# Design review: a nanobody against a DUF4160 domain-containing protein

The target is a DUF4160 domain-containing protein from Bacteria.

Target sequence: MPTILKKGGYRFLFYSNEGFEPCHIHVIGQGGEAKFWIPSCQLVWSYNLNANQLKQILGIIKGNKQFFKEKWDEYFHRRTN

Starting nanobody, numbered straight along the chain: QVQLVESGGGLVQPGGSLRLSCAASGSTSSIVTEGWYRQAPGEQRESVASMNELGIIFYADSVKGRFTISRDNAKNTVALQMNSLKPEDTAVYYCHAAGKYGGSIDDYWGQGTQVTVSS

Predicted structure:
Amino acid sequence: MPTILKKGGYRFLFYSNEGFEPCHIHVIGQGGEAKFWIPSCQLVWSYNLNANQLKQILGIIKGNKQFFKEKWDEYFHRRTN
Amino acid sequence: QVQLVESGGGLVQPGGSLRLSCAASGSTSSIVTEGWYRQAPGEQRESVASMNELGIIFYADSVKGRFTISRDNAKNTVALQMNSLKPEDTAVYYCHAAGKYGGSIDDYWGQGTQVTVSS
């Protein structure tokens, strides 16, 4: 999956199987991974990231949620309508 | 691999209560997050309540104080107690789990159970 954004030492990207799930973003970096729903910015799950790292990631996501929504619609629009 | 089956949906009057149950089977020992989601016609699926691996419980603002998520580890079930139900709670409710299997975390969804709140 292509990287949608690189910021703060993290890569933000979409993974597979998005037909019925809410809009979301995967985050990889610093040896860990997380998934967040968009636009609520709710953490879905995390792996090997501490509270400070998750706070930093959340700040980046909140600042870019419209961009992520636009890219989500662009990437998946022909499969989900 | 995990299979999730919801039960407990139905028709109820405003102000009533329902208790949803989600039975998990398969490789359940690796589940790290569990929750309830709902989807009304024409809307995106939204989170209602969840319980993550850090012990943090989330509730949507629209259900806070009315809904309670709980887990019965002996039965491998997650329940959603829904009190003071409103017409806007009408939706298909889905159980969700995320589990770490091998080198990846996968999401699993149930088939859904209909909740209808109508006078």

The structures and the verdicts on binding below all came from computation; nothing was measured in the lab.

## CDR3 and the strand around W45

The first variant combined E53A in the binder's CDR2 with I105Y in its CDR3. If both mutations were made, binding to the target would probably be compromised, so the starting design remained the current lead. Binder I105 had packed against target W45 and Y47, while binder E53 had no steady contact. The model could not place either replacement dependably, so the contacts offer no explanation, and the two mutations cannot be separated.

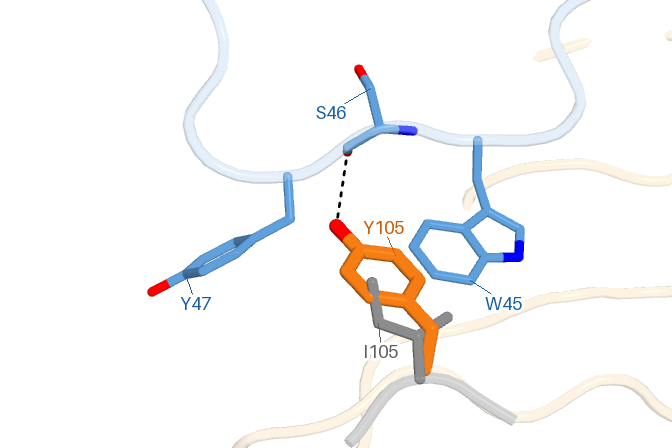
I105Y on the binder, with target residues W45, S46 and Y47; the old side chain is gray, the new one orange and the target's residues blue. In every panel, a dashed line is a polar contact in that particular model; only those that persist from model to model count as bonds in the text.

The next variant paired G99A with D107E, both in CDR3. Its annotation would be strongly affinity-enhancing, as a prediction, and it became the current lead. Binder D107 had formed a salt bridge with target K35 while sitting uncomfortably near target E21, which is also negative. E107 kept both relationships and added packing on target W45, plausibly because its side chain is longer. Elsewhere, binder K100 gained a salt bridge with target E33, and binder F58 gained packing on target F36. A99, like G99, touched nothing steadily, but the mutations were made together and the gain cannot be assigned to either.

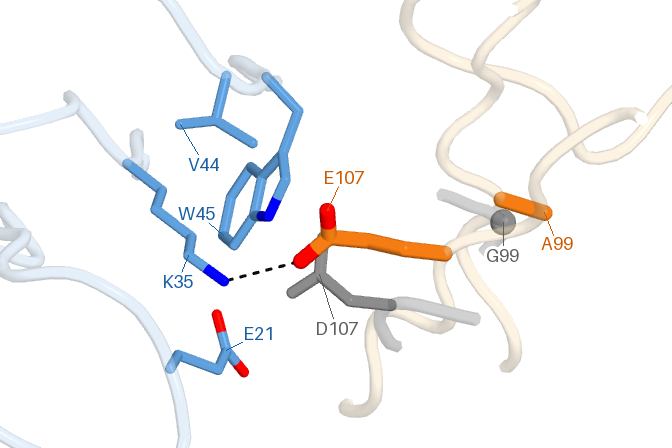
D107E and G99A on the binder, with target residues E21, K35, V44 and W45.

S104K, also in CDR3, was tried alone. With it in place, the binder was predicted to match the current lead, which was kept. Neither S104 nor K104 had a steady contact with the target. The added positive charge therefore had no visible partner, which fits the flat result.

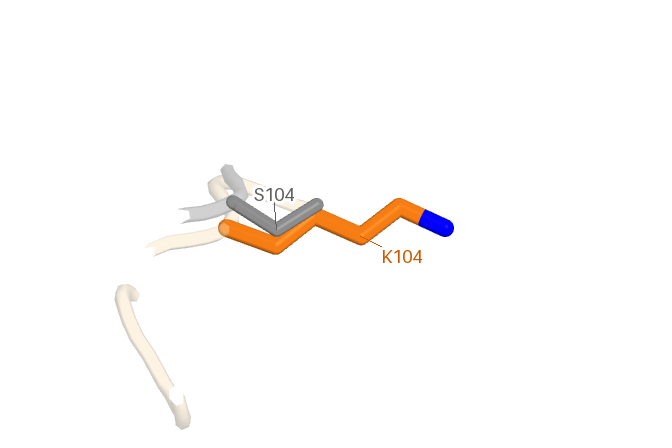
S104K on the binder, with no target residue close enough to be drawn.

H96V replaced a CDR3 histidine with a smaller, nonpolar side chain. If it were made, predicted binding would probably be badly compromised, and the current lead stood. Binder H96 had only grazed target V44, and V96 lost even that. Binder F58 also lost its packing on target F36, while binder V32 gained packing on target Y47. These modest changes do not account for so large a predicted drop.

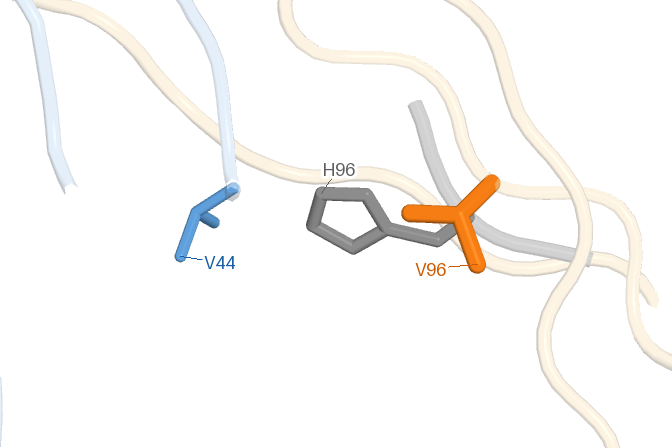
H96V on the binder, with target residue V44.

I105W returned to the CDR3 position facing W45, this time on its own. The annotation was affinity-reducing, again a prediction, and the current lead was retained. Binder I105 had packed on target W45; W105 kept that contact and added target H26. More aromatic surface brought more contact but no predicted benefit. The bulk of tryptophan may suit this spot poorly, though the contacts do not show why.

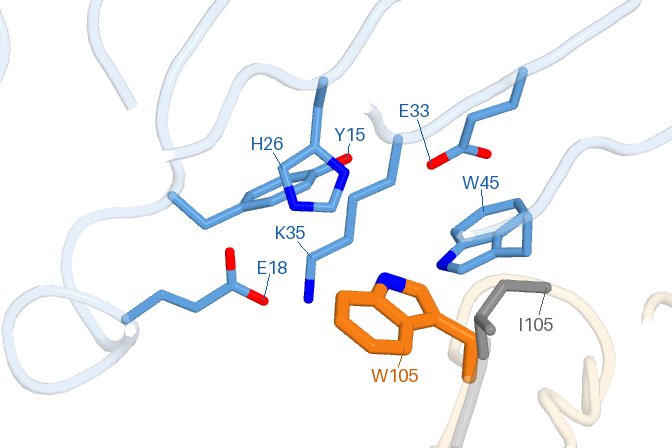
I105W on the binder, with target residues Y15, E18, H26, E33, K35 and W45.

## CDR1 and CDR2 across S46 and the neighboring helix

T33S trimmed one methyl group from a CDR1 side chain. With it in place, the binder was predicted to underperform the current lead, which did not change. Binder T33 had packed on target W45 and hydrogen-bonded to the backbone of target S46. S33 still packed on W45 but lost the hydrogen bond, even though serine also carries a hydroxyl. The missing methyl may have left the side chain less well held. Other contacts moved too: binder Y37 lost its hydrogen bond to target W37, and binder I56 lost its packing on target L54.

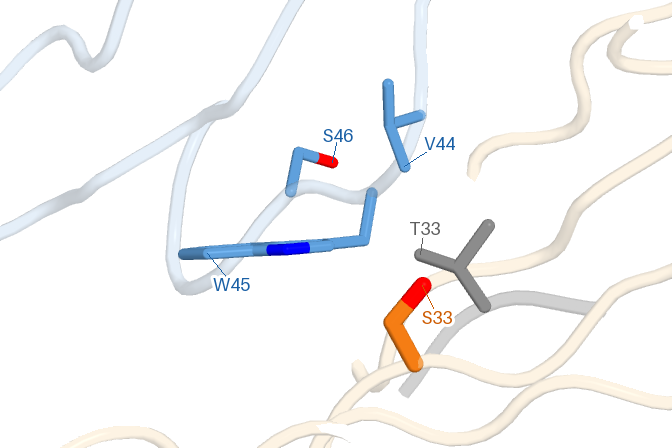
T33S on the binder, with target residues V44, W45 and S46.

F58R put a long, charged side chain where CDR2 had an aromatic one. If it were made, predicted binding would probably be severely compromised, and the current lead was left as it was. Binder F58 had packed on target F36, L43 and L58; R58 kept only L43. A positive charge is a poor substitute for an aromatic ring against such a greasy patch, which likely contributed. New hydrogen bonds, including one from binder N52 to the backbone of target L49, did not rescue the prediction.

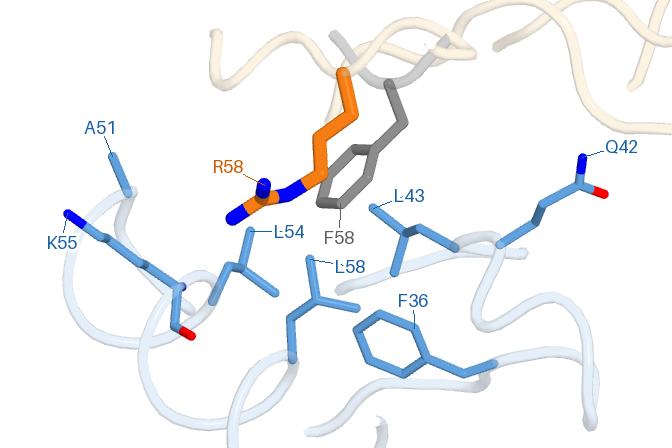
F58R on the binder, with target residues F36, Q42, L43, A51, L54, K55 and L58.

N52T changed a CDR2 amide to a smaller side chain with a hydroxyl and a methyl. The annotation was affinity-enhancing, by prediction, and this variant became the current lead. Binder N52 had hydrogen-bonded to target S46, whereas T52 packed against it. Trading a polar contact for closer packing may suit this site. Around it, binder E53 gained packing on target Y47, binder H96 packed on target V44, and the backbone of binder S47 hydrogen-bonded to target Q42. Binder F58 lost its contact with target F36.

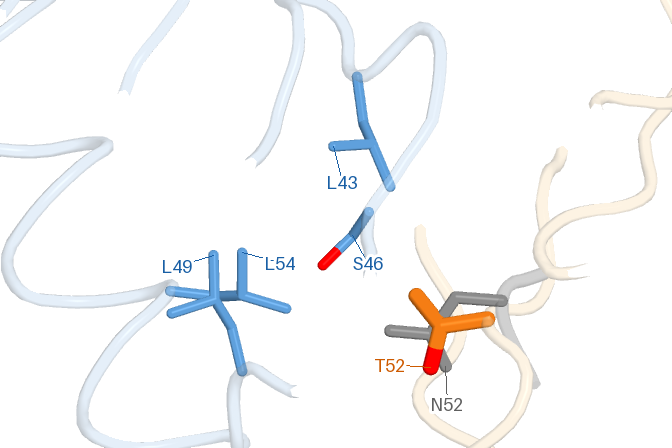
N52T on the binder, with target residues L43, S46, L49 and L54.

The following variant joined T33V in CDR1 to I56S in CDR2. With both in place, the binder was predicted to fall far behind the current lead, which was kept. Binder T33 had packed on target W45 and hydrogen-bonded to the backbone of target S46; binder I56 had packed on target N50, A51 and L54. Valine cannot make that hydrogen bond, and serine offers little greasy surface, so either loss could have hurt. No dependable placement emerged for the new side chains, and the blame cannot be divided.

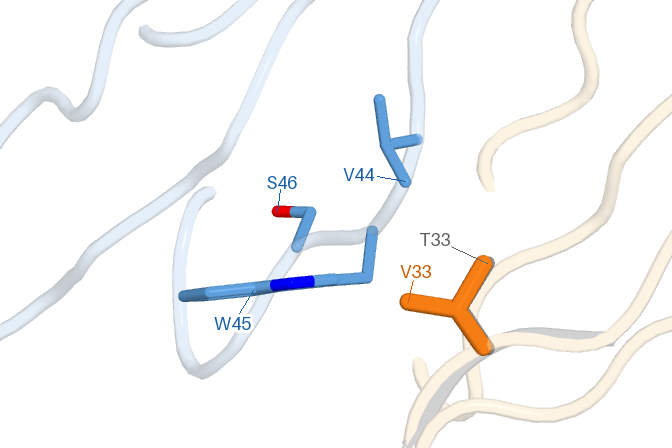
T33V on the binder, laid onto the earlier design's pose, with target residues V44, W45 and S46.

## CDR2 and CDR3 working together

H96I and I105L were made together in CDR3. If both were adopted, predicted binding would probably be heavily compromised, and the current lead held. Binder H96 had packed on target V44, a contact I96 lacked. L105 still packed on target W45, as I105 had. Binder Y37 also lost its packing on target W37. The loss at 96 is the clearer change, but the pairing leaves the cause open.

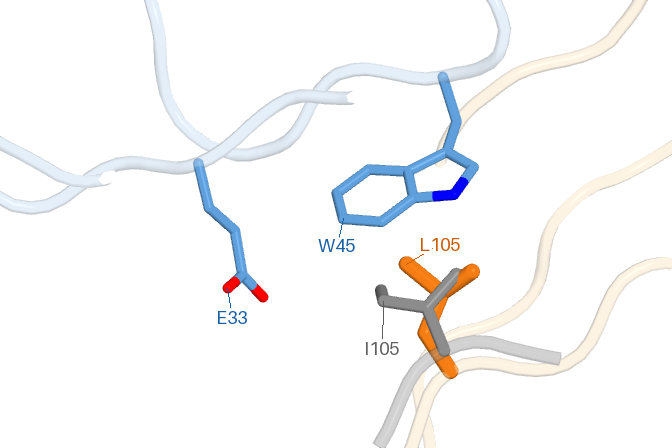
I105L on the binder, with target residues E33 and W45.

T52S tested the CDR2 threonine by removing its methyl. The annotation was affinity-reducing, as predicted, and the current lead was unchanged. Binder T52 had packed on target S46; S52 made only glancing contact with target L43, S46 and L54. The smaller side chain probably filled the space less well. Binder H96 and E107 also lost their packing on target V44 and W45, respectively.

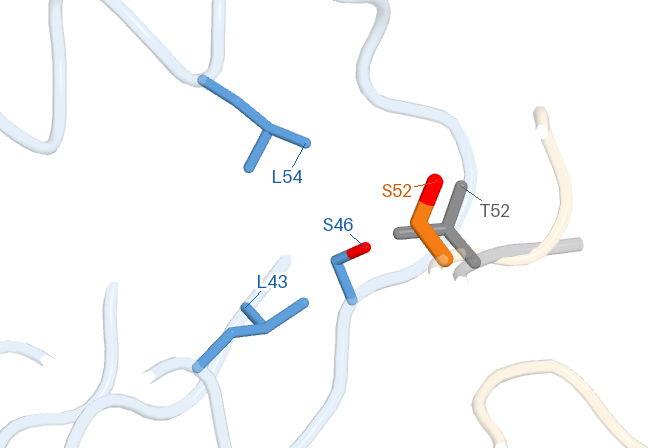
T52S on the binder, with target residues L43, S46 and L54.

Next came L54Q in CDR2 with E107Y in CDR3. With both in place, the binder was predicted to match the current lead, which was retained. Binder L54 had packed on target N48; Q54 instead hydrogen-bonded to the backbone of target L49. Y107 gave up E107's salt bridge with target K35 but hydrogen-bonded to K35 and W45, and packed on target V44 and W45. Those new contacts may have offset the lost charge pairing, though the joint result cannot prove it.

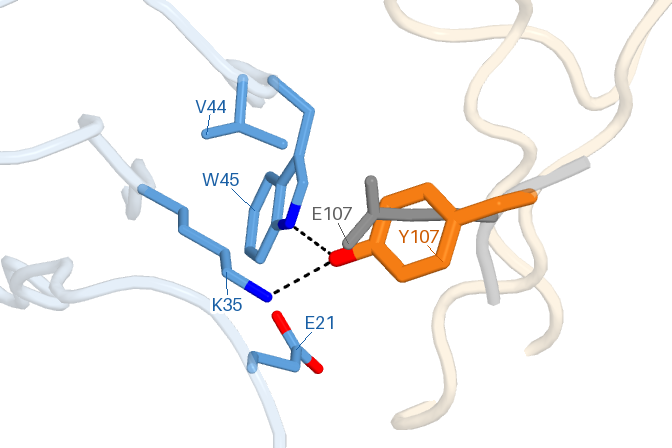
E107Y on the binder, with target residues E21, K35, V44 and W45.

I57T made a CDR2 side chain more polar. If it were made, predicted binding would probably be untouched, and the current lead stayed in place. Neither I57 nor T57 contacted the target steadily, which fits that outcome. Two contacts elsewhere disappeared, from the backbone of binder S47 to target Q42 and from binder H96 to target V44, without a predicted penalty.

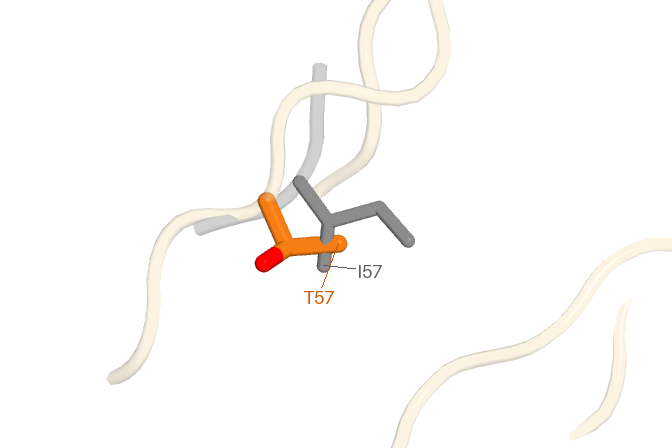
I57T on the binder, with no target residue close enough to be drawn.

T52V in CDR2 was combined with I105N in CDR3. The annotation was strongly affinity-reducing, again by prediction, and the current lead was kept. The modelled binder shifted on the target. V52 packed on target L43 rather than S46, while N105 still packed on target W45. Binder T33 lost its packing on W45, and its hydrogen bond moved from the backbone of target S46 to that of V44. Polar asparagine may suit the tryptophan surface less well than isoleucine, but neither mutation was isolated.

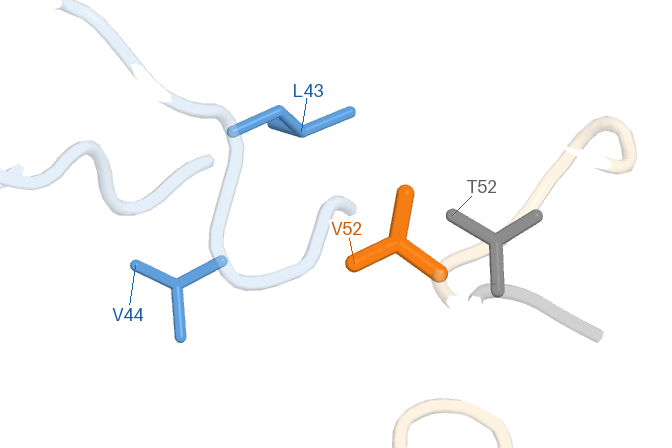
T52V on the binder, with the old binder laid onto the new pose and target residues L43 and V44.

I56V in CDR2 and K100R in CDR3 were both conservative changes. With them in place, the binder was predicted to match the current lead, which was not replaced. V56 kept the packing of I56 on target A51 and L54 but lost N50. R100 preserved the salt bridge of K100 with target E33 and its packing on target Y47. Retaining greasy character at 56 and positive charge at 100 plausibly explains the tie.

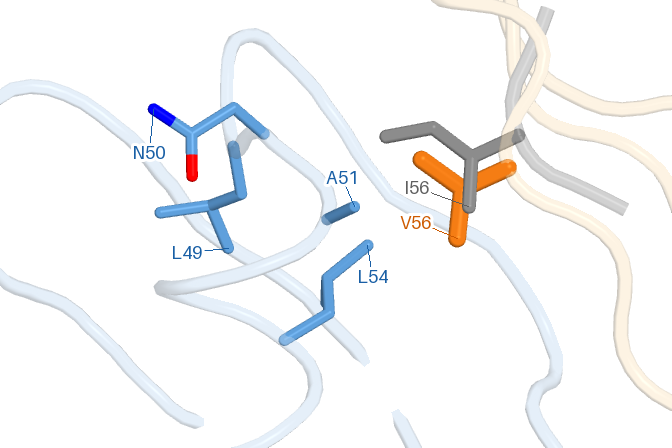
I56V on the binder, with target residues L49, N50, A51 and L54.

E53N in CDR2 was paired with I105V in CDR3. If both were made, predicted binding would probably be untouched, and the current lead was not displaced. Binder E53 had packed on target Y47 and hydrogen-bonded to the backbone of target N48; N53 did neither steadily. V105 kept the packing of I105 on target W45, consistent with a compact, greasy side chain being acceptable there.

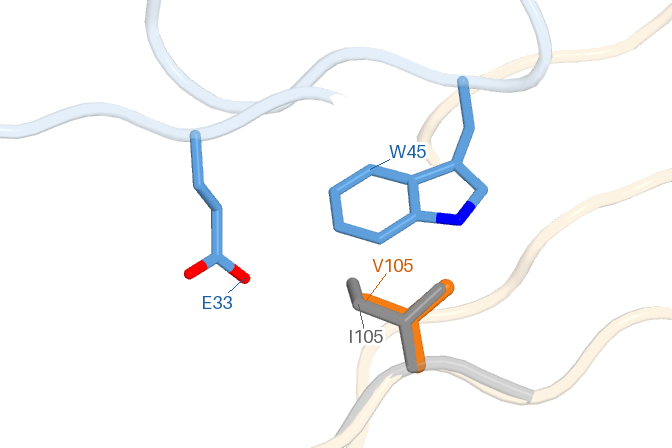
I105V on the binder, with target residues E33 and W45.

The overall best was therefore the N52T variant, which also carried G99A and D107E. It was predicted to bind far better than the starting design.

Final binder sequence: QVQLVESGGGLVQPGGSLRLSCAASGSTSSIVTEGWYRQAPGEQRESVASMTELGIIFYADSVKGRFTISRDNAKNTVALQMNSLKPEDTAVYYCHAAAKYGGSIDEYWGQGTQVTVSS

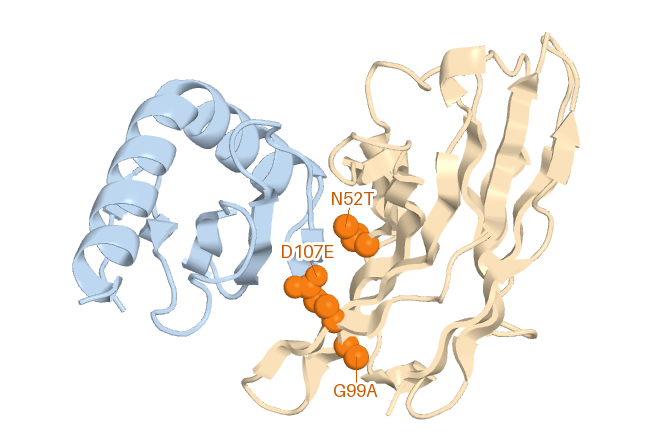
The whole final complex, with the target pale blue, the binder pale orange and the side chains that differ from the start shown as orange spheres.

## What this target wants from a binder

The predictions favor a binder that covers the target's W45 and S46 with compact side chains and answers the charges nearby. At binder position 105, isoleucine is the safest choice. Valine was tolerated alongside E53N, tryptophan was predicted to be worse alone, and tyrosine, leucine and asparagine appeared only in losing pairs.

Threonine is favored at both 33 and 52. Serine was predicted to be worse at each, which points to the value of the methyl group. Valine did poorly at both, but always with a second mutation. At 58, the predictions favor an aromatic side chain over arginine. At 56, a greasy one looks sensible: valine was tolerated, while serine was tested only beside T33V.

For charge, a positive side chain at 100 suits target E33, and glutamate at 107 can pair with target K35 while reaching W45. The benefit of glutamate over aspartate remains tied to G99A, and tyrosine at 107 was tolerated with L54Q. Histidine is worth keeping at 96, although its visible contacts do not explain why. Positions 57 and 104 look permissive.

Above all, the predictions caution against counting contacts: W105 gained one and was still predicted to be worse, while several variants lost contacts and held level.